A glutamate stands out at this site on the DUF982 domain-containing protein from Rhizobium. It projects from a helix, a negative charge beside a patch of leucines and other nonpolar side chains, with the protein's N-terminal loop nearby. The binder was a 114-residue nanobody, numbered here sequentially along its chain and not by an antibody scheme.

Target sequence: MPELSPVPIKEISAQIHGVGGYKTVHTVADLAGILMSNNWPKKAGDPFFQRAIAACLTALEVQGQGEKARKAFVDAARKAGITVLPDDAVRH

Starting nanobody: QVQLVESGGGLVQAEGSLRLSCLVSGDVSFILYIGWYRQAPGKQREFVARINVLDKTYYADSVRGRFTISKDNSKKTLYLQMGSLQPEDTAVYYCRLFSSEHYWGQGTQVTVSS

Every structure and every effect on binding described here was computed, and none was measured.

The glutamate is target E61. In the starting model, nanobody Y33 in CDR1 hydrogen-bonded to it and to the backbone of target L57, while its ring lay against target L4, L57, L60 and E61. The rest of CDR1 rested on target A29, A32 and G33, and CDR2 covered target M36, I53, L57 and E61. CDR3 reached the target's N-terminal loop, where nanobody R96 formed a salt bridge with E3. Each step was compared with the parent, meaning the best design up to that point.

The first step combined V53→L in CDR2 with H102→F in CDR3, and was predicted to leave binding about the same. The leucine still touched target M36 and L57 but lost target I53. The phenylalanine gave up the histidine's hydrogen bond to the backbone of target L4 and lay against L4 and S5. With contacts traded for no net benefit, the starting design remained the parent.

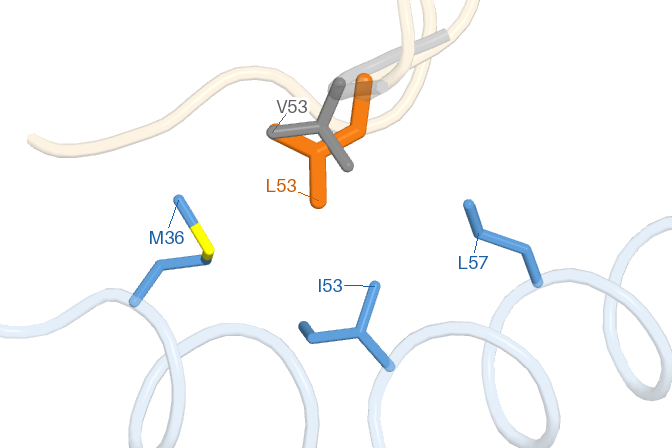
V53→L beside target M36, I53 and L57, with the old side chain in gray, the new one in orange and the target's residues in blue. Here and below, any dashes link polar atoms that lie close in one sampled model; the text goes by what most predictions agree on, which may be fewer bonds.

N52→I and L54→I, both in CDR2, were predicted to weaken binding greatly. In the parent, N52 had only grazed target L57, while L54 lay against target I53 and L57. The variant could not be placed reliably on the target, leaving no new contacts to read. Isoleucine branches close to the backbone, and two of them may have strained the loop.

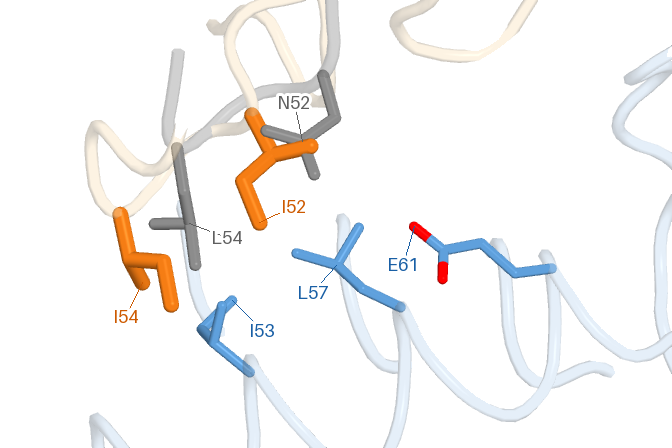
L54→I and N52→I, shown with target I53, L57 and E61.

With R50→T and Y58→H, also in CDR2, the expected affinity was essentially unchanged. The arginine had been at the edge of contact with target M1 and L4, and the threonine made no lasting contact. The histidine only brushed target E61, against which the tyrosine had rested. Neither original side chain seemed to contribute much in this parent, which was retained.

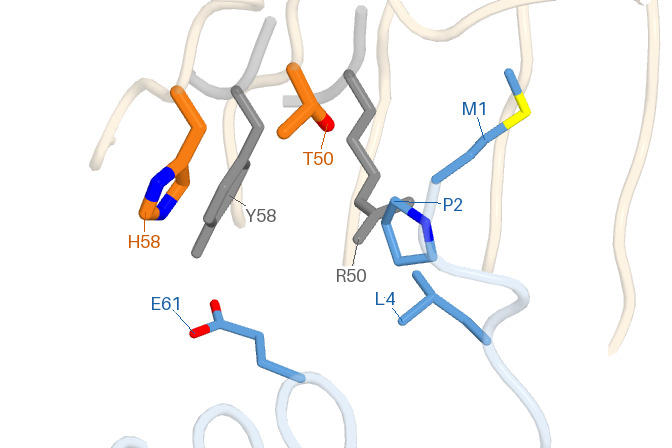
Y58→H and R50→T near target M1, P2, L4 and E61.

The next step paired R50→L in CDR2 with H102→F in CDR3, and the design was predicted to bind far more tightly. L50 settled against target M1, a nonpolar partner that the arginine had hardly reached. F102 again exchanged a backbone hydrogen bond for contact with target L4 and S5, and nanobody F98 picked up target P6. H102→F had brought no gain alongside V53→L, so the benefit may have come from the leucine or from the combination. Both replacements were carried forward.

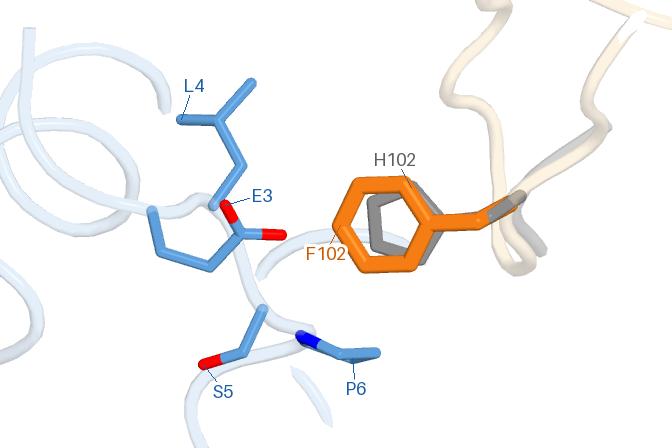
H102→F beside target E3, L4, S5 and P6.

Y58→K in CDR2 with E101→G in CDR3 underperformed badly in silico. In the new parent, Y58 lay against target M1 and E61 and hydrogen-bonded to the glutamate, whereas the lysine offered only a salt bridge to it. Position 101 made no persistent contact in either form. Elsewhere, nanobody Y33, F98 and F102 lost their packing against target E61, P6 and S5, respectively. Glycine may have loosened CDR3, although the two replacements could not be separated.

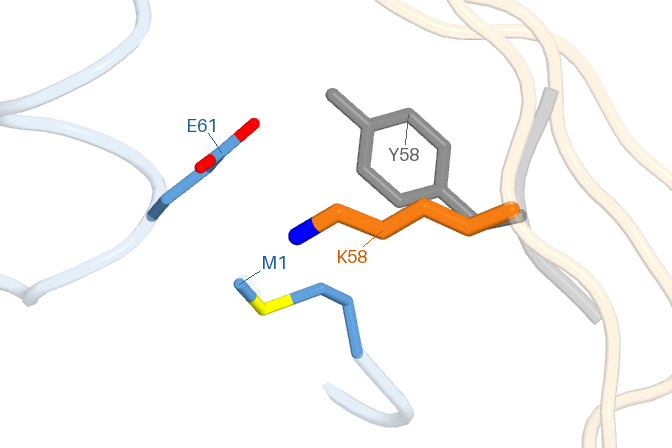
Y58→K with target M1 and E61.

Changing L32→I in CDR1 and R96→F in CDR3 was expected to reduce affinity sharply. L32 had fitted against target A29 and A32, and R96 had paired with target E3. No dependable model of the complex emerged. Phenylalanine cannot complement a carboxylate, and isoleucine may have fitted the alanines less well, so either could have contributed.

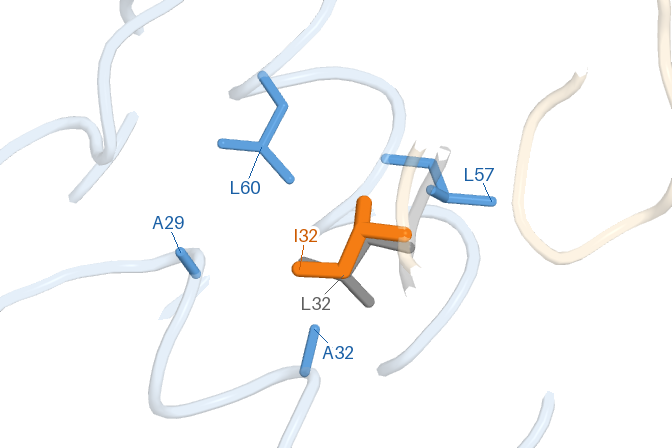
L32→I among target A29, A32, L57 and L60.

Y33→I in CDR1 together with L50→R in CDR2 was predicted to bind much worse. The isoleucine kept target L4 and L57 but lost L60, E61 and both of the tyrosine's hydrogen bonds. The arginine left target M1 and formed a salt bridge with E61. Neighboring contacts shifted as well, with nanobody L32 losing target A29 and nanobody L54 losing target I53. The new charge pair apparently did not make up for what was lost.

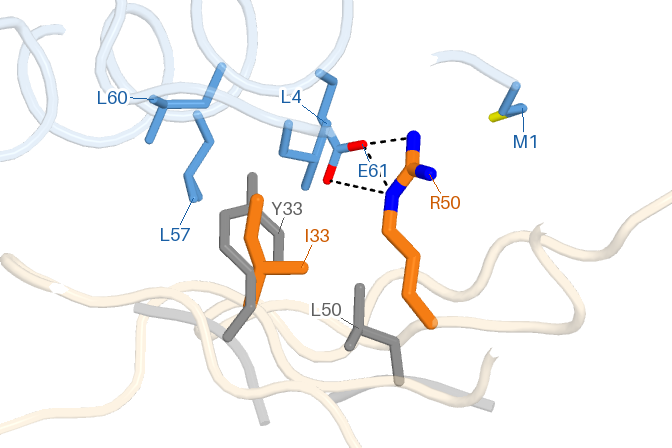
Y33→I and L50→R with target M1, L4, L57, L60 and E61.

V53→L in CDR2 was then combined with F98→Y in CDR3, and the pair was predicted to strengthen binding. This time the leucine kept all of the valine's partners, target M36, I53 and L57. The tyrosine stayed on target L60 but moved from L4, S5 and P6 toward A29. Nanobody F30 gained target M36, and nanobody N52 gained a hydrogen bond to target E61. The nanobody seemed to sit more snugly on the helices, though neither replacement could be credited alone. Both passed into the new parent.

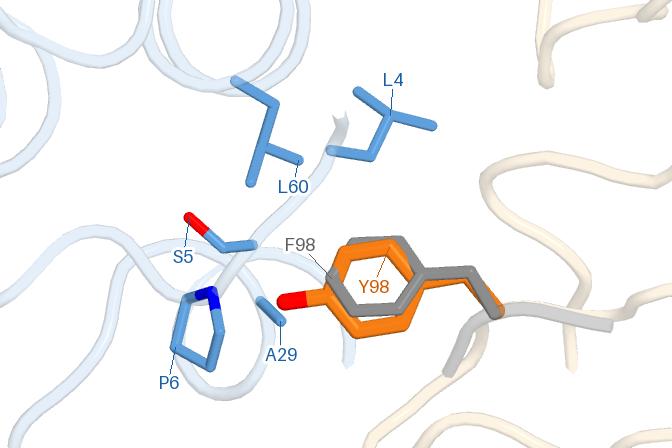
F98→Y with target L4, S5, P6, A29 and L60.

L50→F and L54→W, both in CDR2, gave a design predicted to bind far more weakly. The leucines had touched target M1 and L57, respectively, and with the rings in their place the docking became uncertain. The added bulk may have been more than this part of the interface could accommodate.

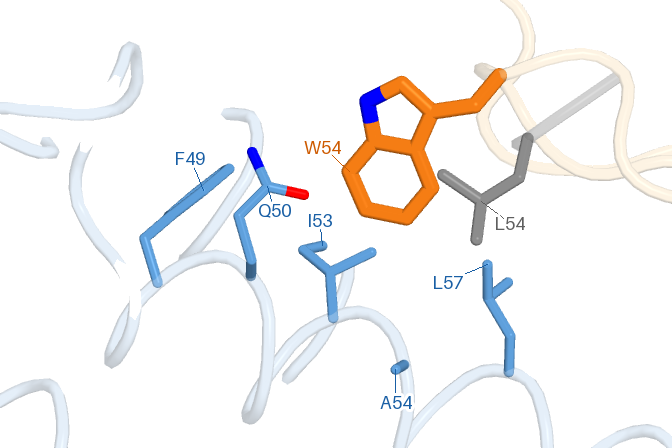
L54→W with target F49, Q50, I53, A54 and L57.

A large drop in affinity was expected from Y33→T in CDR1 with S100→T in CDR3. T33 touched and hydrogen-bonded to target E3, abandoning the tyrosine's contacts with target M1, L4, L57, L60 and E61. The hydrogen bond from nanobody N52 to target E61 also disappeared. Position 100 remained on the fringe of target A29 and D30, so the change at position 33 was the likelier cause.

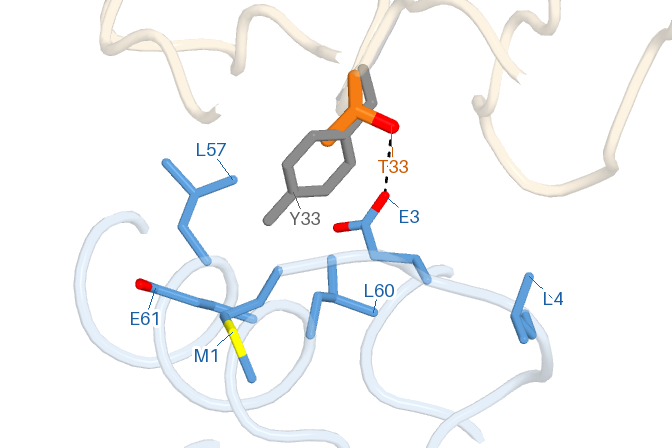
Y33→T with target M1, E3, L4, L57, L60 and E61.

Y33→F in CDR1 and F102→Y in CDR3 moved a hydroxyl from one ring to another, and were predicted to weaken binding substantially. F33 still lay on target L4, L57 and L60, but lost M1, E61 and the hydrogen bonds to E61 and the L57 backbone. Y102 gained a hydrogen bond to the backbone of target L4 and lost S5. This suggested that the hydroxyl of Y33 mattered in this parent, although position 102 may have shared the cost.

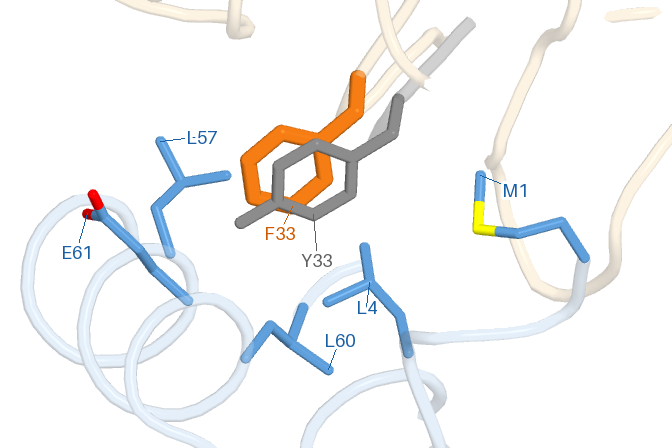
Y33→F with target M1, L4, L57, L60 and E61.

The design carrying F30→Y in CDR1 and Y58→N in CDR2 underperformed by a wide margin in silico. Y30 kept the phenylalanine's contacts with target G33 and M36. The shorter N58 still touched target M1, but neither packed against E61 nor hydrogen-bonded to it. That was the visible loss, although the new hydroxyl near a nonpolar surface could also have been unfavorable.

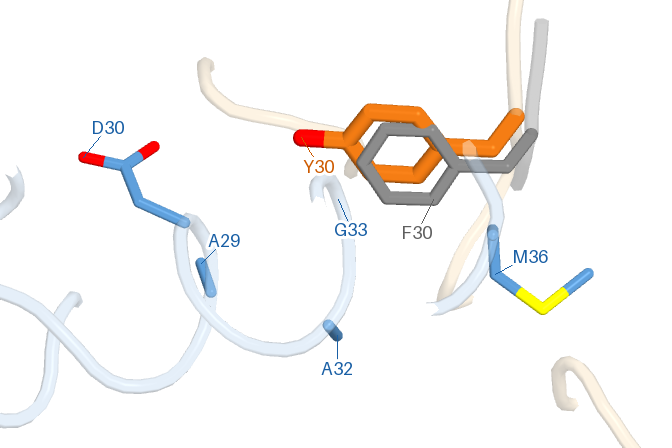
F30→Y with target A29, D30, A32, G33 and M36.

Two charged replacements in CDR1, F30→E and Y33→R, were predicted to make binding far worse. The model found no convincing arrangement for the complex. The original rings had covered target G33 and M36 and the leucine patch beside E61. Arginine could in principle pair with that glutamate, but burying charges against such nonpolar surfaces was probably too costly.

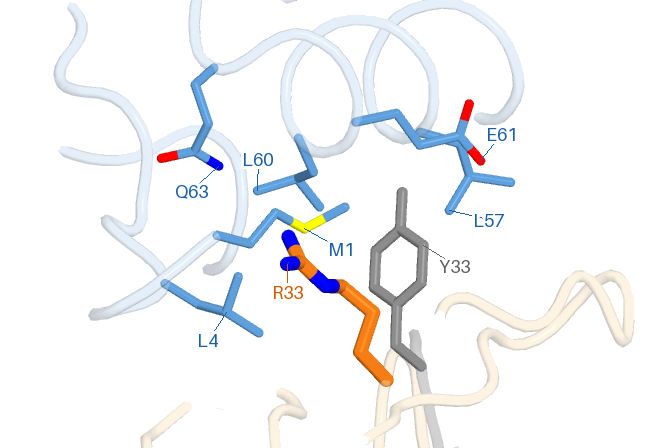
Y33→R with target M1, L4, L57, L60, E61 and Q63.

L54→F in CDR2 with R96→Y in CDR3 was expected to reduce affinity greatly. The phenylalanine kept target L57 and added target I53. The tyrosine, however, lost the salt bridge to target E3 and only skimmed L4. Removing that charge partner was a plausible cause, and the extra contact did not establish that position 54 welcomed a ring.

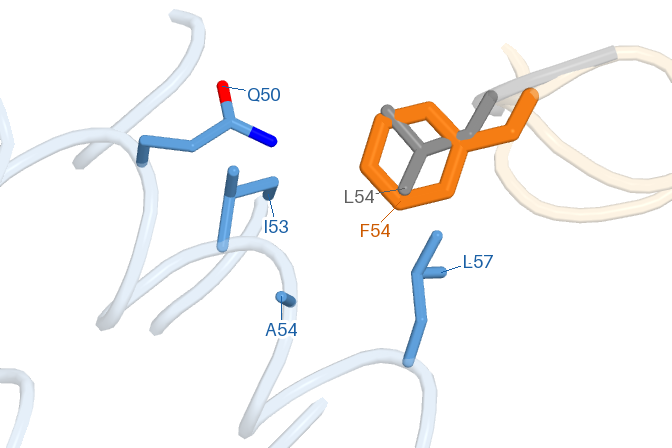
L54→F with target Q50, I53, A54 and L57.

For F30→D in CDR1 and Y58→N in CDR2, the prediction was much weaker binding. The variant had no trustworthy placement. It lacked both the ring that had covered target G33 and M36 and the ring that had lain on target M1 and E61. The aspartate might also have been repelled by the target's own D30.

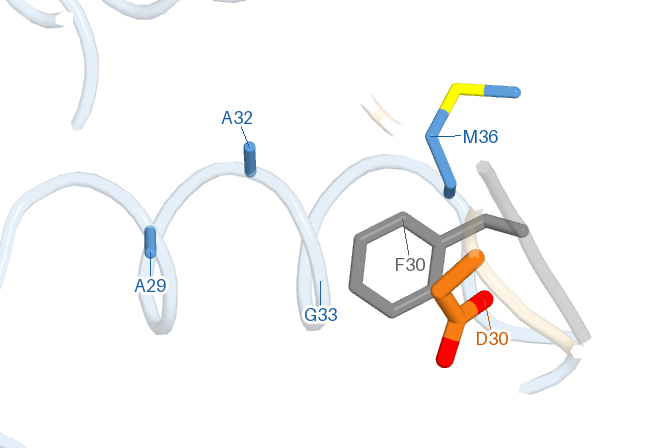
F30→D with target A29, A32, G33 and M36.

S99→M and S100→L, adjacent in CDR3, were predicted to bind far worse than the parent. Both serines had been just within reach of target A29, and S100 of target D30 as well. The larger side chains yielded no well-defined complex. They may have crowded the helix or altered the loop, but the serines' sparse contacts did not explain the result.

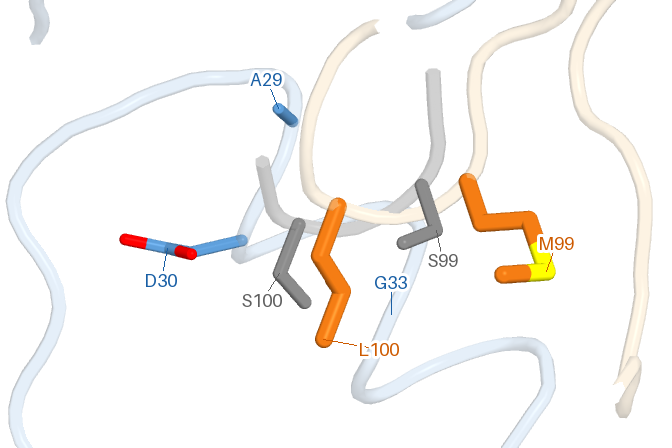
S100→L and S99→M near target A29, D30 and G33.

L50→R in CDR2 with S100→T in CDR3 was expected to enhance affinity. The arginine left target M1, lay against L4 and formed a salt bridge with E61, while Y33 and Y58 kept their hydrogen bonds to that glutamate and N52 lost its own. T100 remained peripheral. Nanobody F30 gained target A32, L32 gained target L60, and framework Y37 hydrogen-bonded to target E3. The salt bridge was an appealing explanation, but the same arginine had made little contact in the starting design, so its value probably depended on its surroundings. Both replacements were kept.

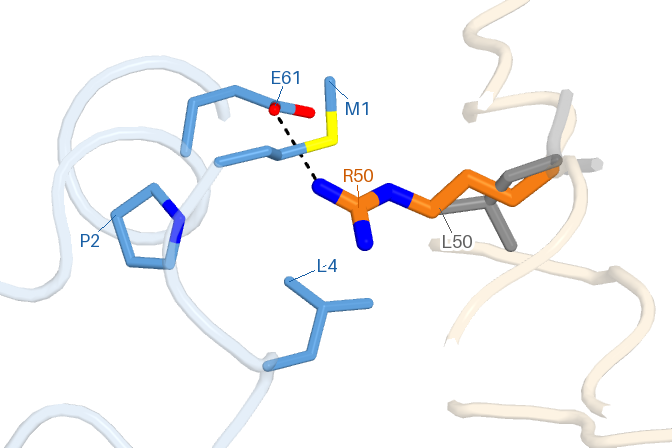
L50→R with target M1, P2, L4 and E61.

R96→L and Y98→F, both in CDR3, were predicted to weaken binding severely. The leucine lost the salt bridge with target E3 and scarcely reached L4. F98 kept target A29 and L60 and added P6, but nanobody Y33 lost its packing on target L57 and E61, and F30 lost target A32. Since phenylalanine had served at position 98 in earlier parents, the missing arginine was the stronger suspect.

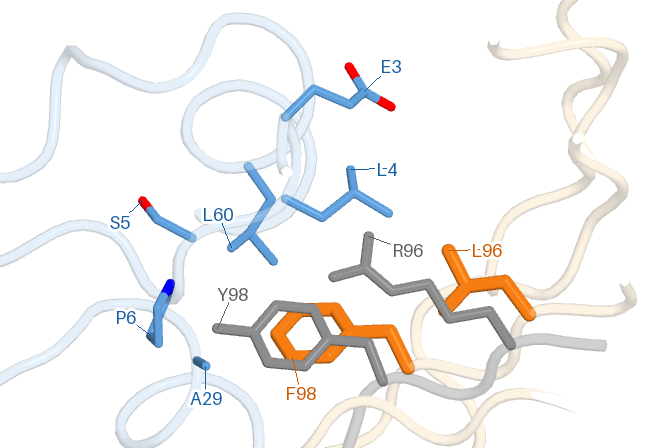
Y98→F and R96→L with target E3, L4, S5, P6, A29 and L60.

Y33→V in CDR1 with Y58→K in CDR2 left predicted binding roughly unchanged. The valine touched only target L60, without the tyrosine's hydrogen bonds. The lysine stayed on target M1 and formed a salt bridge with E61. Nanobody L32 gained target L57, and R96 traded its salt bridge with target E3 for a hydrogen bond to the L4 backbone. Target E3 also lost nanobody Y37 but met W104. This rearrangement may have compensated, though the contacts did not fully explain the tie after earlier losses involving both positions. The parent stayed.

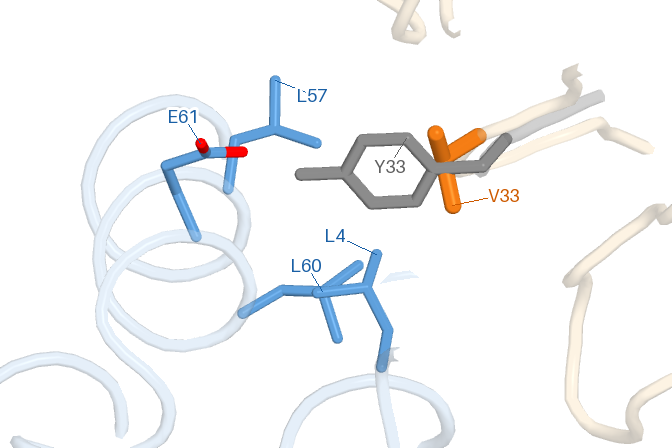
Y33→V with target L4, L57, L60 and E61.

The best design overall was the one obtained with L50→R and S100→T. It differed from the start by V53→L, F98→Y, S100→T and H102→F, position 50 having returned to arginine. It was predicted to bind far better than the starting nanobody, with a confidently modelled interface.

Final nanobody: QVQLVESGGGLVQAEGSLRLSCLVSGDVSFILYIGWYRQAPGKQREFVARINLLDKTYYADSVRGRFTISKDNSKKTLYLQMGSLQPEDTAVYYCRLYSTEFYWGQGTQVTVSS

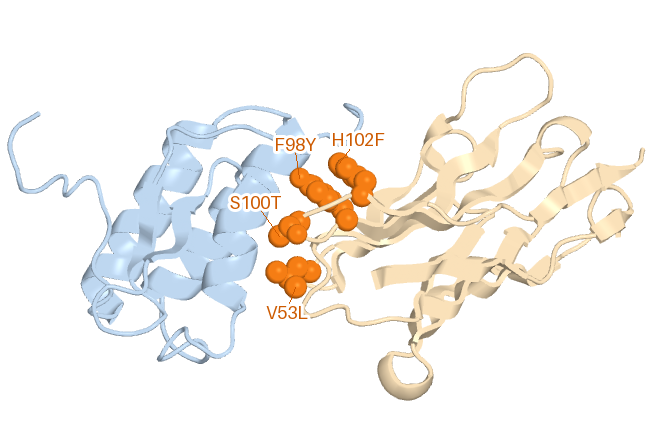
The final complex, with the target in pale blue, the nanobody in pale orange and the side chains that differ from the start as orange spheres.

The predictions favored a binder that supplied target E61 with polar partners while covering the leucines beside it. Nanobody Y33 did both, supported by a hydrogen bond from Y58 and a salt bridge from R50. Valine at 33 with lysine at 58 was a comparable alternative in the one parent where it was tried, and every other design that replaced Y33 fared much worse. Target E3 was best served by arginine at nanobody position 96.

Across the target's helices, the predictions favored nonpolar side chains on the nanobody: phenylalanine at 30 over target G33 and M36, leucine at 32 over the alanines, and leucines at 53 and 54 against target I53 and L57. In CDR3 they favored tyrosine at 98 against target A29 and L60, phenylalanine at 102 along the N-terminal loop, and small polar residues at 99 and 100. The changes to avoid were acidic residues at 30, uncharged residues at 96, large rings at 54 and bulky side chains at 99 and 100. Because replacements were always made in pairs, these preferences held most firmly for the combinations actually modelled.